# Nanobody mutations against a Bacteroidota START-like domain

This site asks a binder to cover greasy side chains while satisfying the acidic ones around them. The target, a START-like domain-containing protein from a Bacteroidota bacterium, presents a helix that mixes methionine and isoleucine with aspartate, beside strands carrying tryptophan and more aspartate. All structures and outcomes here are model predictions, and experiments might show otherwise.

Target sequence: MVERVKLDLEFVIKSSPTILFQYLSTPSGLVEWFCDDVNIKGSKSYIFFWDGEENPAELVKKVNGKLVKFKLLNNPAEEYFQFEVTKDELTGDIGLLITDFVDADEVEDMNMIWESQVSDLRHALGLA

Starting nanobody: QVQLAETGGGLVQPGGARTLSCAASESLSSFQFMGWYRQAPGKPRELVAEINKSGYTSYGDSLKGRFTISRDNAANTVNLQMNNLAPEDTALYYCNALRRSGGLVYVYWGQGTQVTVSS

Folding the sequences together gives this model.
């Protein structure tokens, strides 16, 4: 049995919090960096697509301008992924805190994937 | 099954140049990230260069300026241009690619191509 571990990754995103949150929380924003496609059925039922594969999910929590949390329905019930807009009190930098759960032996690989996807997010926001 | 095939290795003189090419069996757009690694005898595998889906690149320490990674979408290849080669660059060079599907990560490696720098 492979151990599941929690990941917390923090990235500086030099964008307004409002614009950043749109890319974290809307279908048109998410498809620019996070997934290939996303469909919403009702208010909380999502289907994320990577490489043509359906990944049903539920929106568990949304705090406008701050946080969005999803559960992938095929994952253990206690697991989730979450995007949170942060602001550094000392520098004023706007950040993105990503929370995810992965197999312990895939931590480095998933870190590389998130870093690559966040690079795409920066590009979509017009940040070079 | 995704396949990666490296070409371009061989014997090269110190100070010389060489381009390695990695051909993928499917579109490069399906990968979040592709890269080149190398392994010299008795040493761990180390990053040489990487390029993400949007074209952003990263390099191993001290390799930027001598080595350049690029992608050719028409040829479906990721290329590594190596300049000013030295004996310490002698290694087996590997191409890799990473793809995300939901919460899963898929990692693919090529067989490697040998670059040997000798006087």
């Amino acid at each position: 049995m492979v151990e599941r571990v929690k990941l917390d990754l923090e990235f500086v995103i030099k964008s307004s919090p409002t614009i950043l949150f749109q890319y974290l929380s809307t279908p048109s924003g998410l498809v620019e960096w996070f997934c290939d496609d996303v469909n919403i059925k009702g208010s909380k039922s999502y289907i994320f697509f990577w490489d043509g594969e359906e990944n049903p999910a539920e929106l568990v929590k949304k705090v406008n301008g701050k946080l969005v949390k999803f559960k992938l329905l095929n994952n253990p019930a206690e697991e989730y992924f979450q995007f949170e807009v942060t602001k550094d009190e000392l520098t004023g930098d706007i950040g993105l805190l990503i929370t995810d759960f992965v197999d312990a032996d895939e931590v480095e690989d998933m870190n590389m994937i998130w870093e690559s996807q966040v690079s795409d997010l920066r590009h979509a926001l017009g940040l070079a | 099954q995704v396949q990666l095939a490296e070409t371009g290795g061989g014997l090269v003189q110190p100070g010389g140049a060489r381009t390695l090419s990695c051909a993928a069996s499917e579109s490069l757009s399906s990968f979040q990230f592709m890269g080149w690694y190398r392994q010299a005898p008795g040493k761990p595998r180390e990053l040489v260069a990487e390029i993400n889906k949007s074209g952003y690149t990263s390099y191993g320490d001290s390799l930027k300026g001598r080595f350049t990674i690029s992608r050719d979408n028409a040829a479906n290849t990721v290329n590594l241009q190596m300049n000013n080669l030295a004996p310490e660059d002698t290694a087996l060079y590997y191409c890799n690619a990473l793809r995300r599907s939901g919460g899963l990560v898929y990692v693919y490696w090529g067989q490697g191509t040998q670059v040997t720098v000798s006087s």

Numbering is sequential along each chain rather than by an antibody scheme. Initially, the binder's CDR1 touches target M112 and I113, CDR2 reaches target D36, D120 and H123, and CDR3 spans the helix and target W50. Each trial mutates the binder and is compared with the parent sequence, the best design up to that point.

## Trial 1: G102->A

The G102->A variant is predicted to lose strength against the parent sequence, which is kept. This CDR3 glycine grazes target W50 and N55, and the alanine variant has no reliable pose. The loop may need glycine's flexibility in this background.

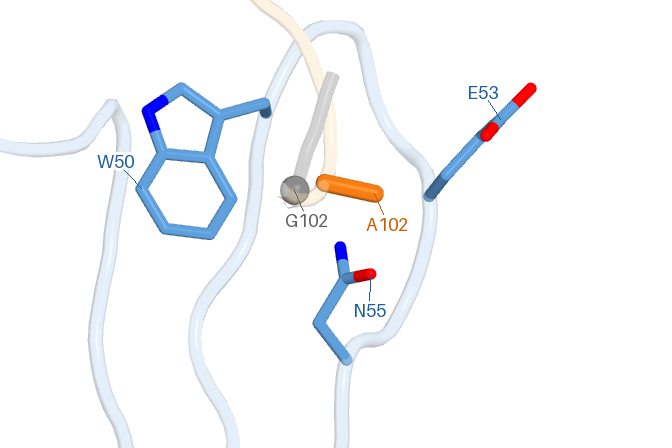
G102->A laid onto the parent's pose near target W50, E53 and N55, with the old side chain gray, the new one orange and target residues blue. Each close-up shows one of several predicted models, with close polar atoms joined by dashes; the text goes by what most predictions agree on, which may be fewer bonds.

## Trial 2: L104->S

Introducing L104->S increases predicted affinity, and the variant becomes the parent sequence. The CDR3 leucine has no stable contact, while serine brushes target E106 and M110. The pose shifts and binder V107 packs against target D109, so the benefit may come from repositioning.

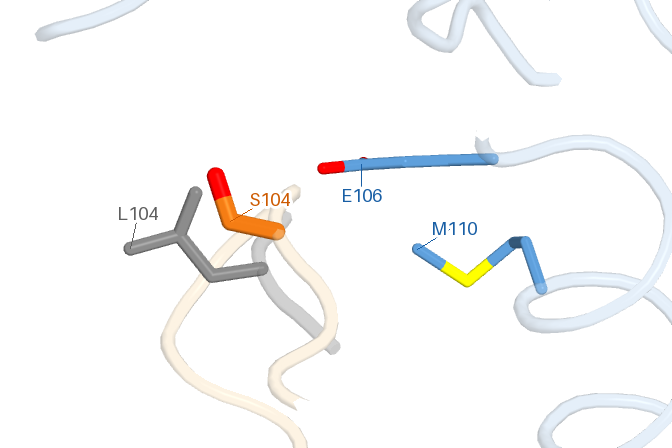
L104->S with target E106 and M110.

## Trial 3: Q32->R/V107->S

The computed binding outlook for Q32->R/V107->S is negative, and neither is kept. In CDR1, arginine retains glutamine's packing on target I113, adds S116 and Q117, and forms a salt bridge with D120. In CDR3, serine trades valine's packing on target D109 for a hydrogen bond. These added contacts do not explain the loss.

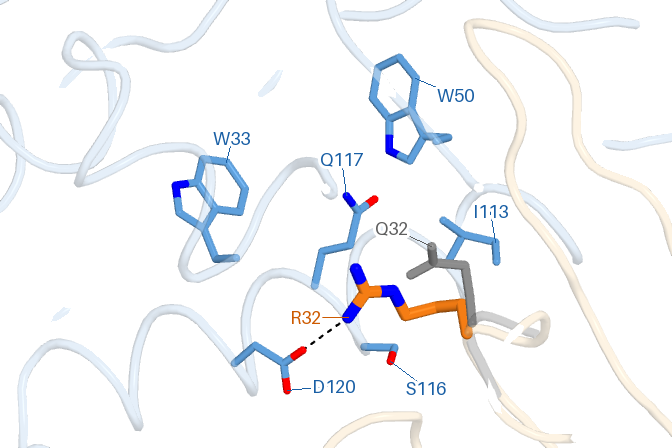
Q32->R with target I113, S116, Q117 and D120.

## Trial 4: K53->R/S54->R/G102->N

K53->R/S54->R/G102->N leaves the modelled hold much looser, so the parent sequence stays. In the parent's CDR2, K53 pairs with target D36 and S54 hydrogen-bonds to target D120. The variant cannot be placed reliably. Two bulky arginines may crowd this loop, but the CDR3 asparagine could also be responsible.

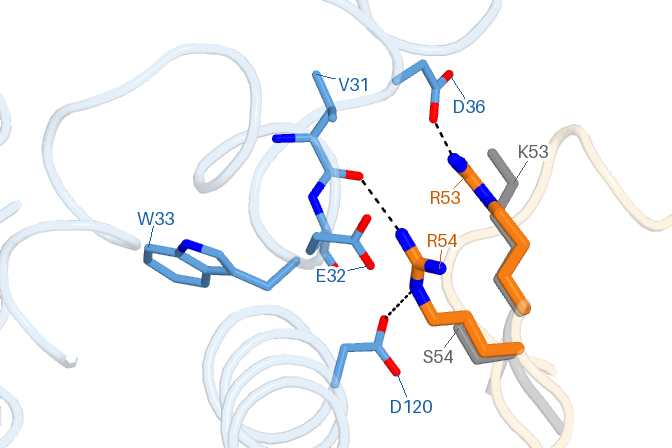
S54->R and K53->R with target W33, D36 and D120.

## Trial 5: N52->T/R99->K/S101->G

N52->T/R99->K/S101->G makes a much stronger predicted binder, and all three carry forward. In CDR2, threonine keeps asparagine's hydrogen bond to target D120 and adds packing on S116. In CDR3, lysine preserves the salt bridge to target D51, while glycine gives up serine's bond to target E53.

Binder Q32 and S54 gain backbone hydrogen bonds with target S116 and D120, respectively. A closer fit along the helix may explain the gain, though no single mutation can be credited.

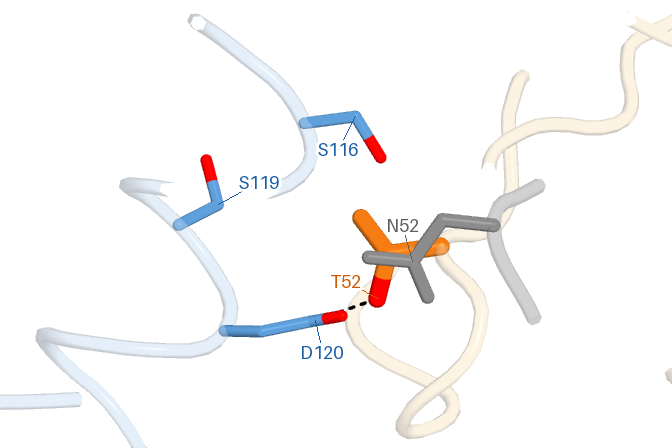
N52->T with target S116, S119 and D120.

## Trial 6: Q32->S/T52->H/K99->W

The Q32->S/T52->H/K99->W variant loses much of its predicted strength and is discarded. No dependable pose emerges. The replaced residues contact target S116, Q117, D120 and D51, and tryptophan cannot reproduce lysine's salt bridge, so several anchors are probably disturbed together.

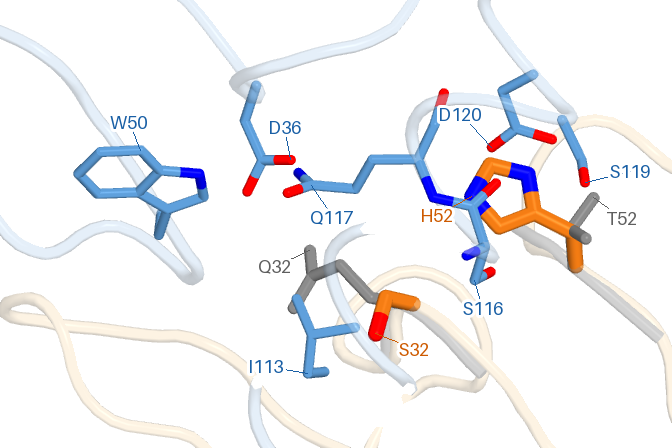
T52->H and Q32->S laid onto the parent's pose near target S116, Q117 and D120.

## Trial 7: S30->T/V105->R

Introducing S30->T/V105->R sharply decreases predicted affinity, and the parent sequence stands. Threonine loses serine's faint CDR1 contact with target D51. Replacing a CDR3 valine that packs on target D109 and M110, arginine adds salt bridges to E106 and D109. However, binder T52 and K53 lose their bonds to target D120 and D36, suggesting that the new pairs come at CDR2's expense.

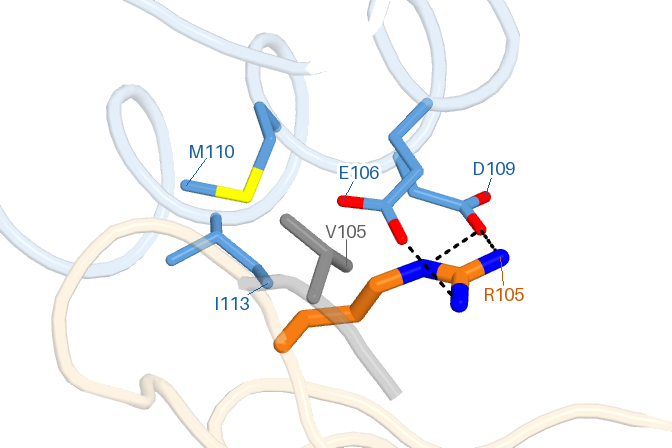
V105->R with target E106, D109, M110 and I113.

## Trial 8: F33->L/G103->N/V107->A

The computed outlook for F33->L/G103->N/V107->A is about neutral, and the parent sequence is retained. Leucine keeps phenylalanine's CDR1 packing on target M112 and S116. Asparagine exchanges glycine's backbone bond to target R4 for packing on L72 and a bond to the F101 backbone, while alanine scarcely reaches target D109. Gains and losses may cancel.

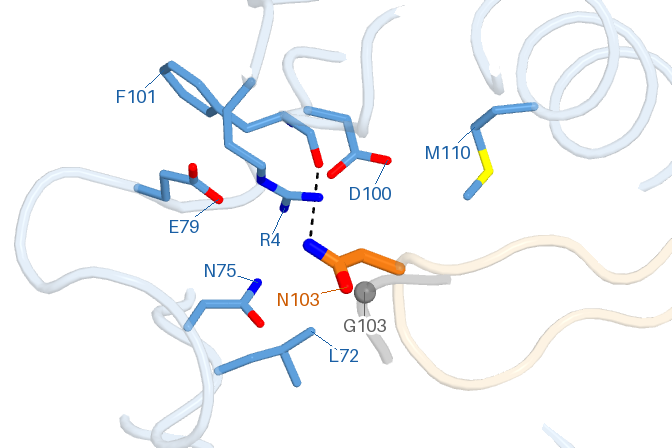
G103->N with target R4, L72 and F101.

## Trial 9: Q32->R

Q32->R alone leaves the predicted hold far looser and is dropped. Glutamine packs on target Q117 and makes a backbone bond with S116. Arginine again reaches target D120, while binder T52 loses its hydrogen bond there and S54 loses its backbone bond and packing. Arginine appears to compete for an aspartate that CDR2 already serves.

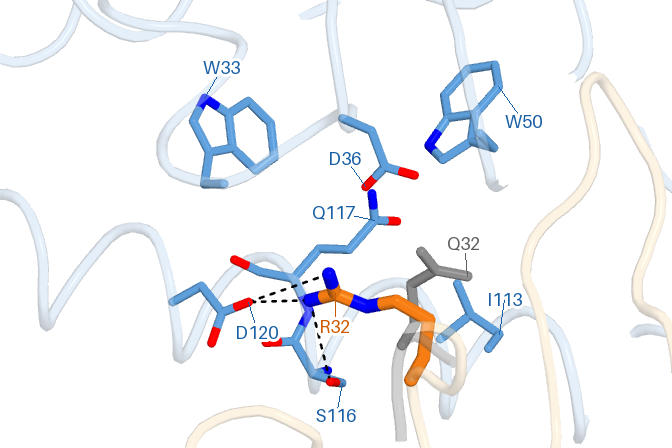
Q32->R with target I113, S116, Q117 and D120.

## Trial 10: L98->E

L98->E makes a weaker predicted binder and is not kept. This CDR3 leucine covers target D109, M112 and I113. Glutamate loses both hydrophobic partners and puts a negative charge beside target D109, a plausible double penalty.

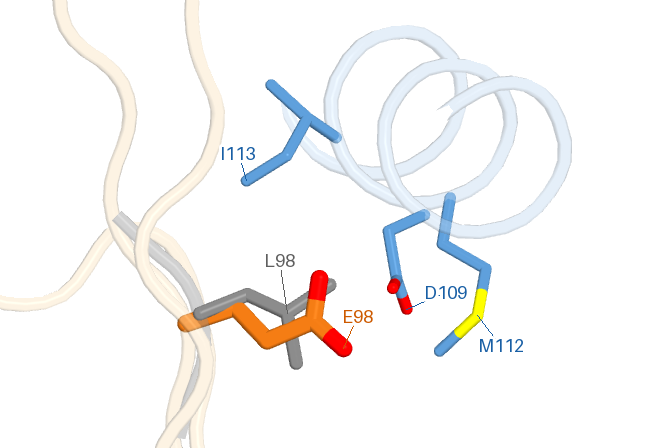
L98->E with target D109, M112 and I113.

## Trial 11: R100->Y

The R100->Y variant is predicted to lose a great deal of strength, so the parent sequence remains. In CDR3, arginine lies against target W50, I113 and W114 and hydrogen-bonds to Q117. The tyrosine variant has no trustworthy pose; a rigid ring may be a poor substitute for a flexible, positively charged chain here.

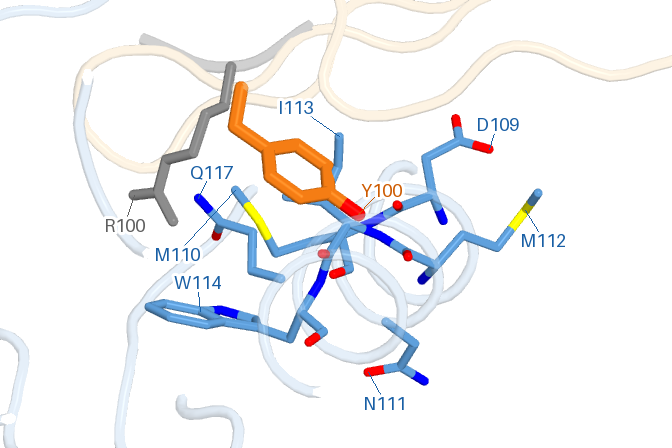
R100->Y laid onto the parent's pose near target I113, W114 and Q117.

## Trial 12: L98->E/G102->R

Introducing L98->E/G102->R greatly decreases computed affinity, and both are discarded. The parent's leucine packing on the helix and its glycine backbone bond to target N55 give way to an uncertain pose. Glutamate alone costs less, so arginine probably adds a penalty, perhaps through its length.

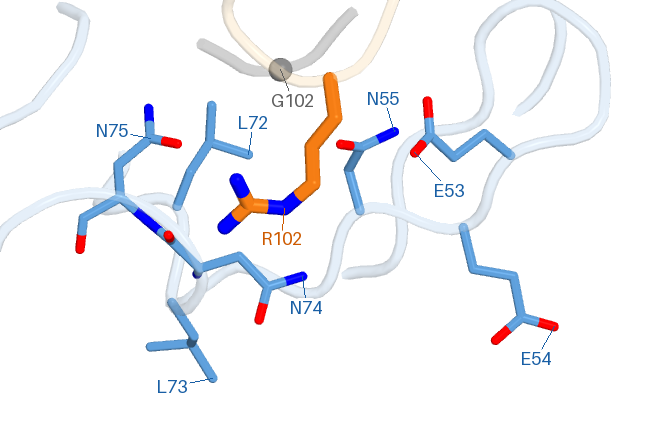
G102->R laid onto the parent's pose near target N55, L72 and N75.

## Trial 13: F33->L

The predicted outlook for F33->L is positive, and it joins the parent sequence. Both residues pack on target M112 and S116, so the contacts do not explain the gain, though leucine may fit the helix more comfortably. The result suggests that its companions in trial 8 offset a benefit.

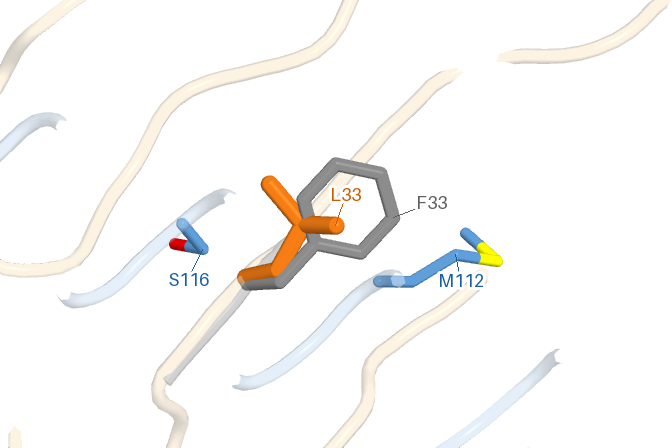
F33->L with target M112 and S116.

## Trial 14: R100->Y/G102->V

R100->Y/G102->V leaves the modelled hold looser, and neither carries forward. Tyrosine keeps arginine's packing partners, adds target F34 and M110, and hydrogen-bonds to target D100 instead of Q117. Valine packs on target W50, L72 and F81, with its backbone bond moving from N55 to N75. The extra hydrophobic contact apparently fails to make up for losing arginine.

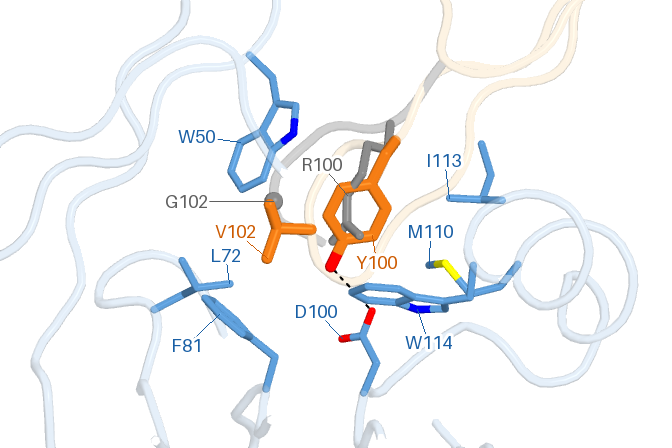
R100->Y and G102->V with target W50, L72, F81, D100 and W114.

## Trial 15: L98->M/R100->V/V107->N

L98->M/R100->V/V107->N makes a far weaker predicted binder and is set aside. All three original CDR3 residues touch the target helix, and the variant has no convincing pose. Valine lacks arginine's reach and hydrogen bonding, a likely cost, although the effects cannot be separated.

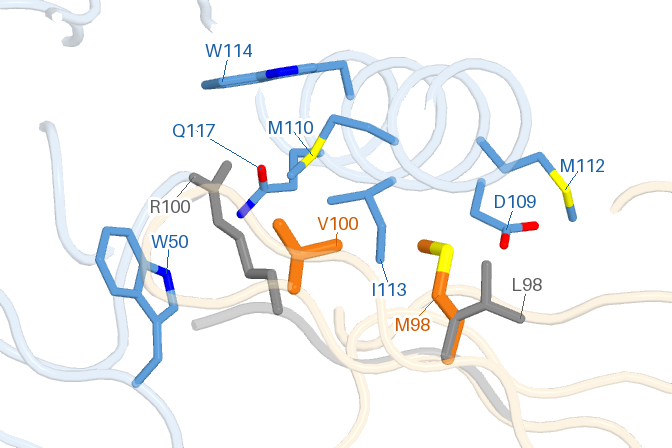
R100->V and L98->M laid onto the parent's pose near target W50, M112, I113 and W114.

## Trial 16: L33->V/T52->R

The L33->V/T52->R variant loses much predicted strength against the parent sequence, which stays. Valine only skims target M112 and S116, where leucine packs. Arginine exchanges threonine's bond to target D120 for a salt bridge with E115, and binder R100 loses its bond to target Q117. Thinner packing and lost hydrogen bonds may both contribute.

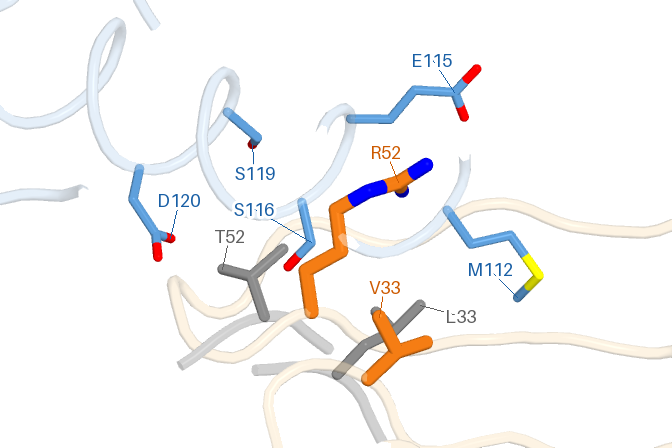
T52->R and L33->V with target M112, E115, S116 and D120.

## Trial 17: S30->N/R100->G/G103->V

Introducing S30->N/R100->G/G103->V greatly lowers predicted affinity, and none is kept. The binder adopts a different pose. Asparagine loses serine's contact with target D51, and glycine retains little of arginine's interface. Valine, replacing a glycine bonded to target R4, packs among target F34, W50, L72, F81 and W114, apparently without compensating.

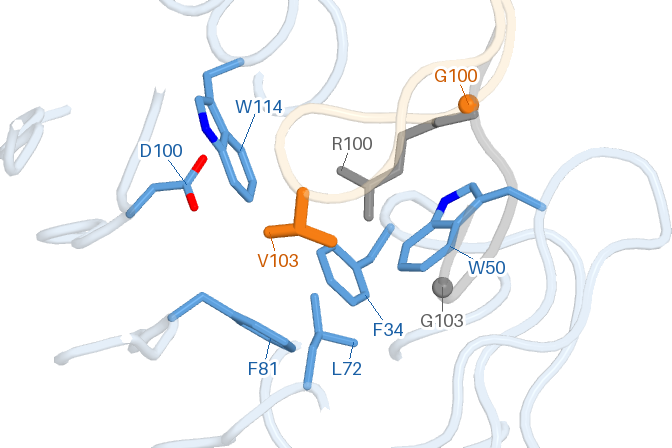
G103->V and R100->G with target F34, W50, L72 and W114, the parent binder laid onto the new pose.

## Trial 18: S54->G/G102->A

The computed outlook for S54->G/G102->A is positive, and both carry forward. Glycine gives up serine's side-chain contacts with target D120 but keeps the backbone bond. Alanine packs on target N55 and L72, and its backbone bonds to N75 rather than N55. Binder R100 gains a salt bridge to target D100, and binder Y56 packs on target H123. Given trial 1, alanine's effect may depend on the surrounding sequence, but neither mutation is isolated here.

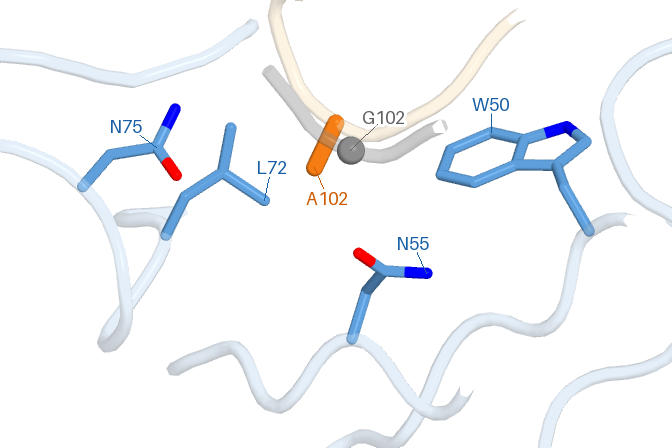
G102->A with target W50, N55, L72 and N75.

## What this target wants from a binder

The best design carries F33->L/N52->T/S54->G/R99->K/S101->G/G102->A/L104->S. It has a confidently modelled interface and is predicted to bind far better than the starting nanobody.

Final sequence: QVQLAETGGGLVQPGGARTLSCAASESLSSFQLMGWYRQAPGKPRELVAEITKGGYTSYGDSLKGRFTISRDNAANTVNLQMNNLAPEDTALYYCNALKRGAGSVYVYWGQGTQVTVSS

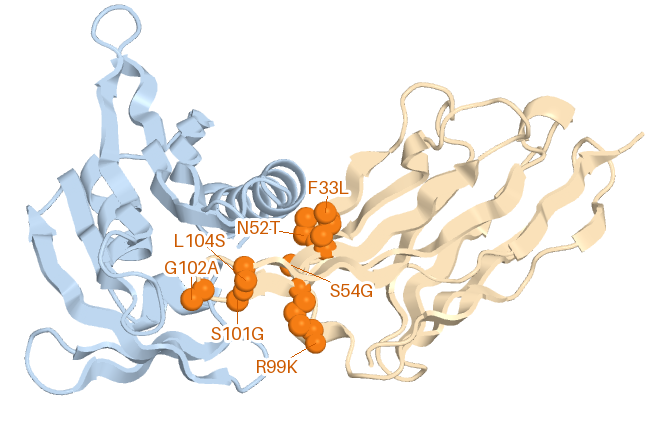
The final complex, with the target pale blue, the binder pale orange and side chains that differ from the start as orange spheres.

The predictions favor medium-sized hydrophobic residues along the target helix: binder L33 on M112 and S116, L98 on M112 and I113, and V105 on M110 and I113. They also favor arginine at binder position 100, lying against target W50 and W114 and bonding to Q117 and D100. Every variant that replaces it fares worse.

Target D120 appears best served by compact hydrogen-bonding groups, here binder T52 and the G54 backbone, with Q32 contacting the helix nearby. Binder K53 and K99 supply positive charges for target D36 and D51. Small residues at binder positions 101 to 104 accompany the best predictions, with backbone bonds reaching target N75 and R4.

The predictions argue against an acid at binder position 98, large residues at 102, and extra arginines that disturb CDR2's hold on target D120. A new salt bridge is worth little in these models when established contacts are lost with it.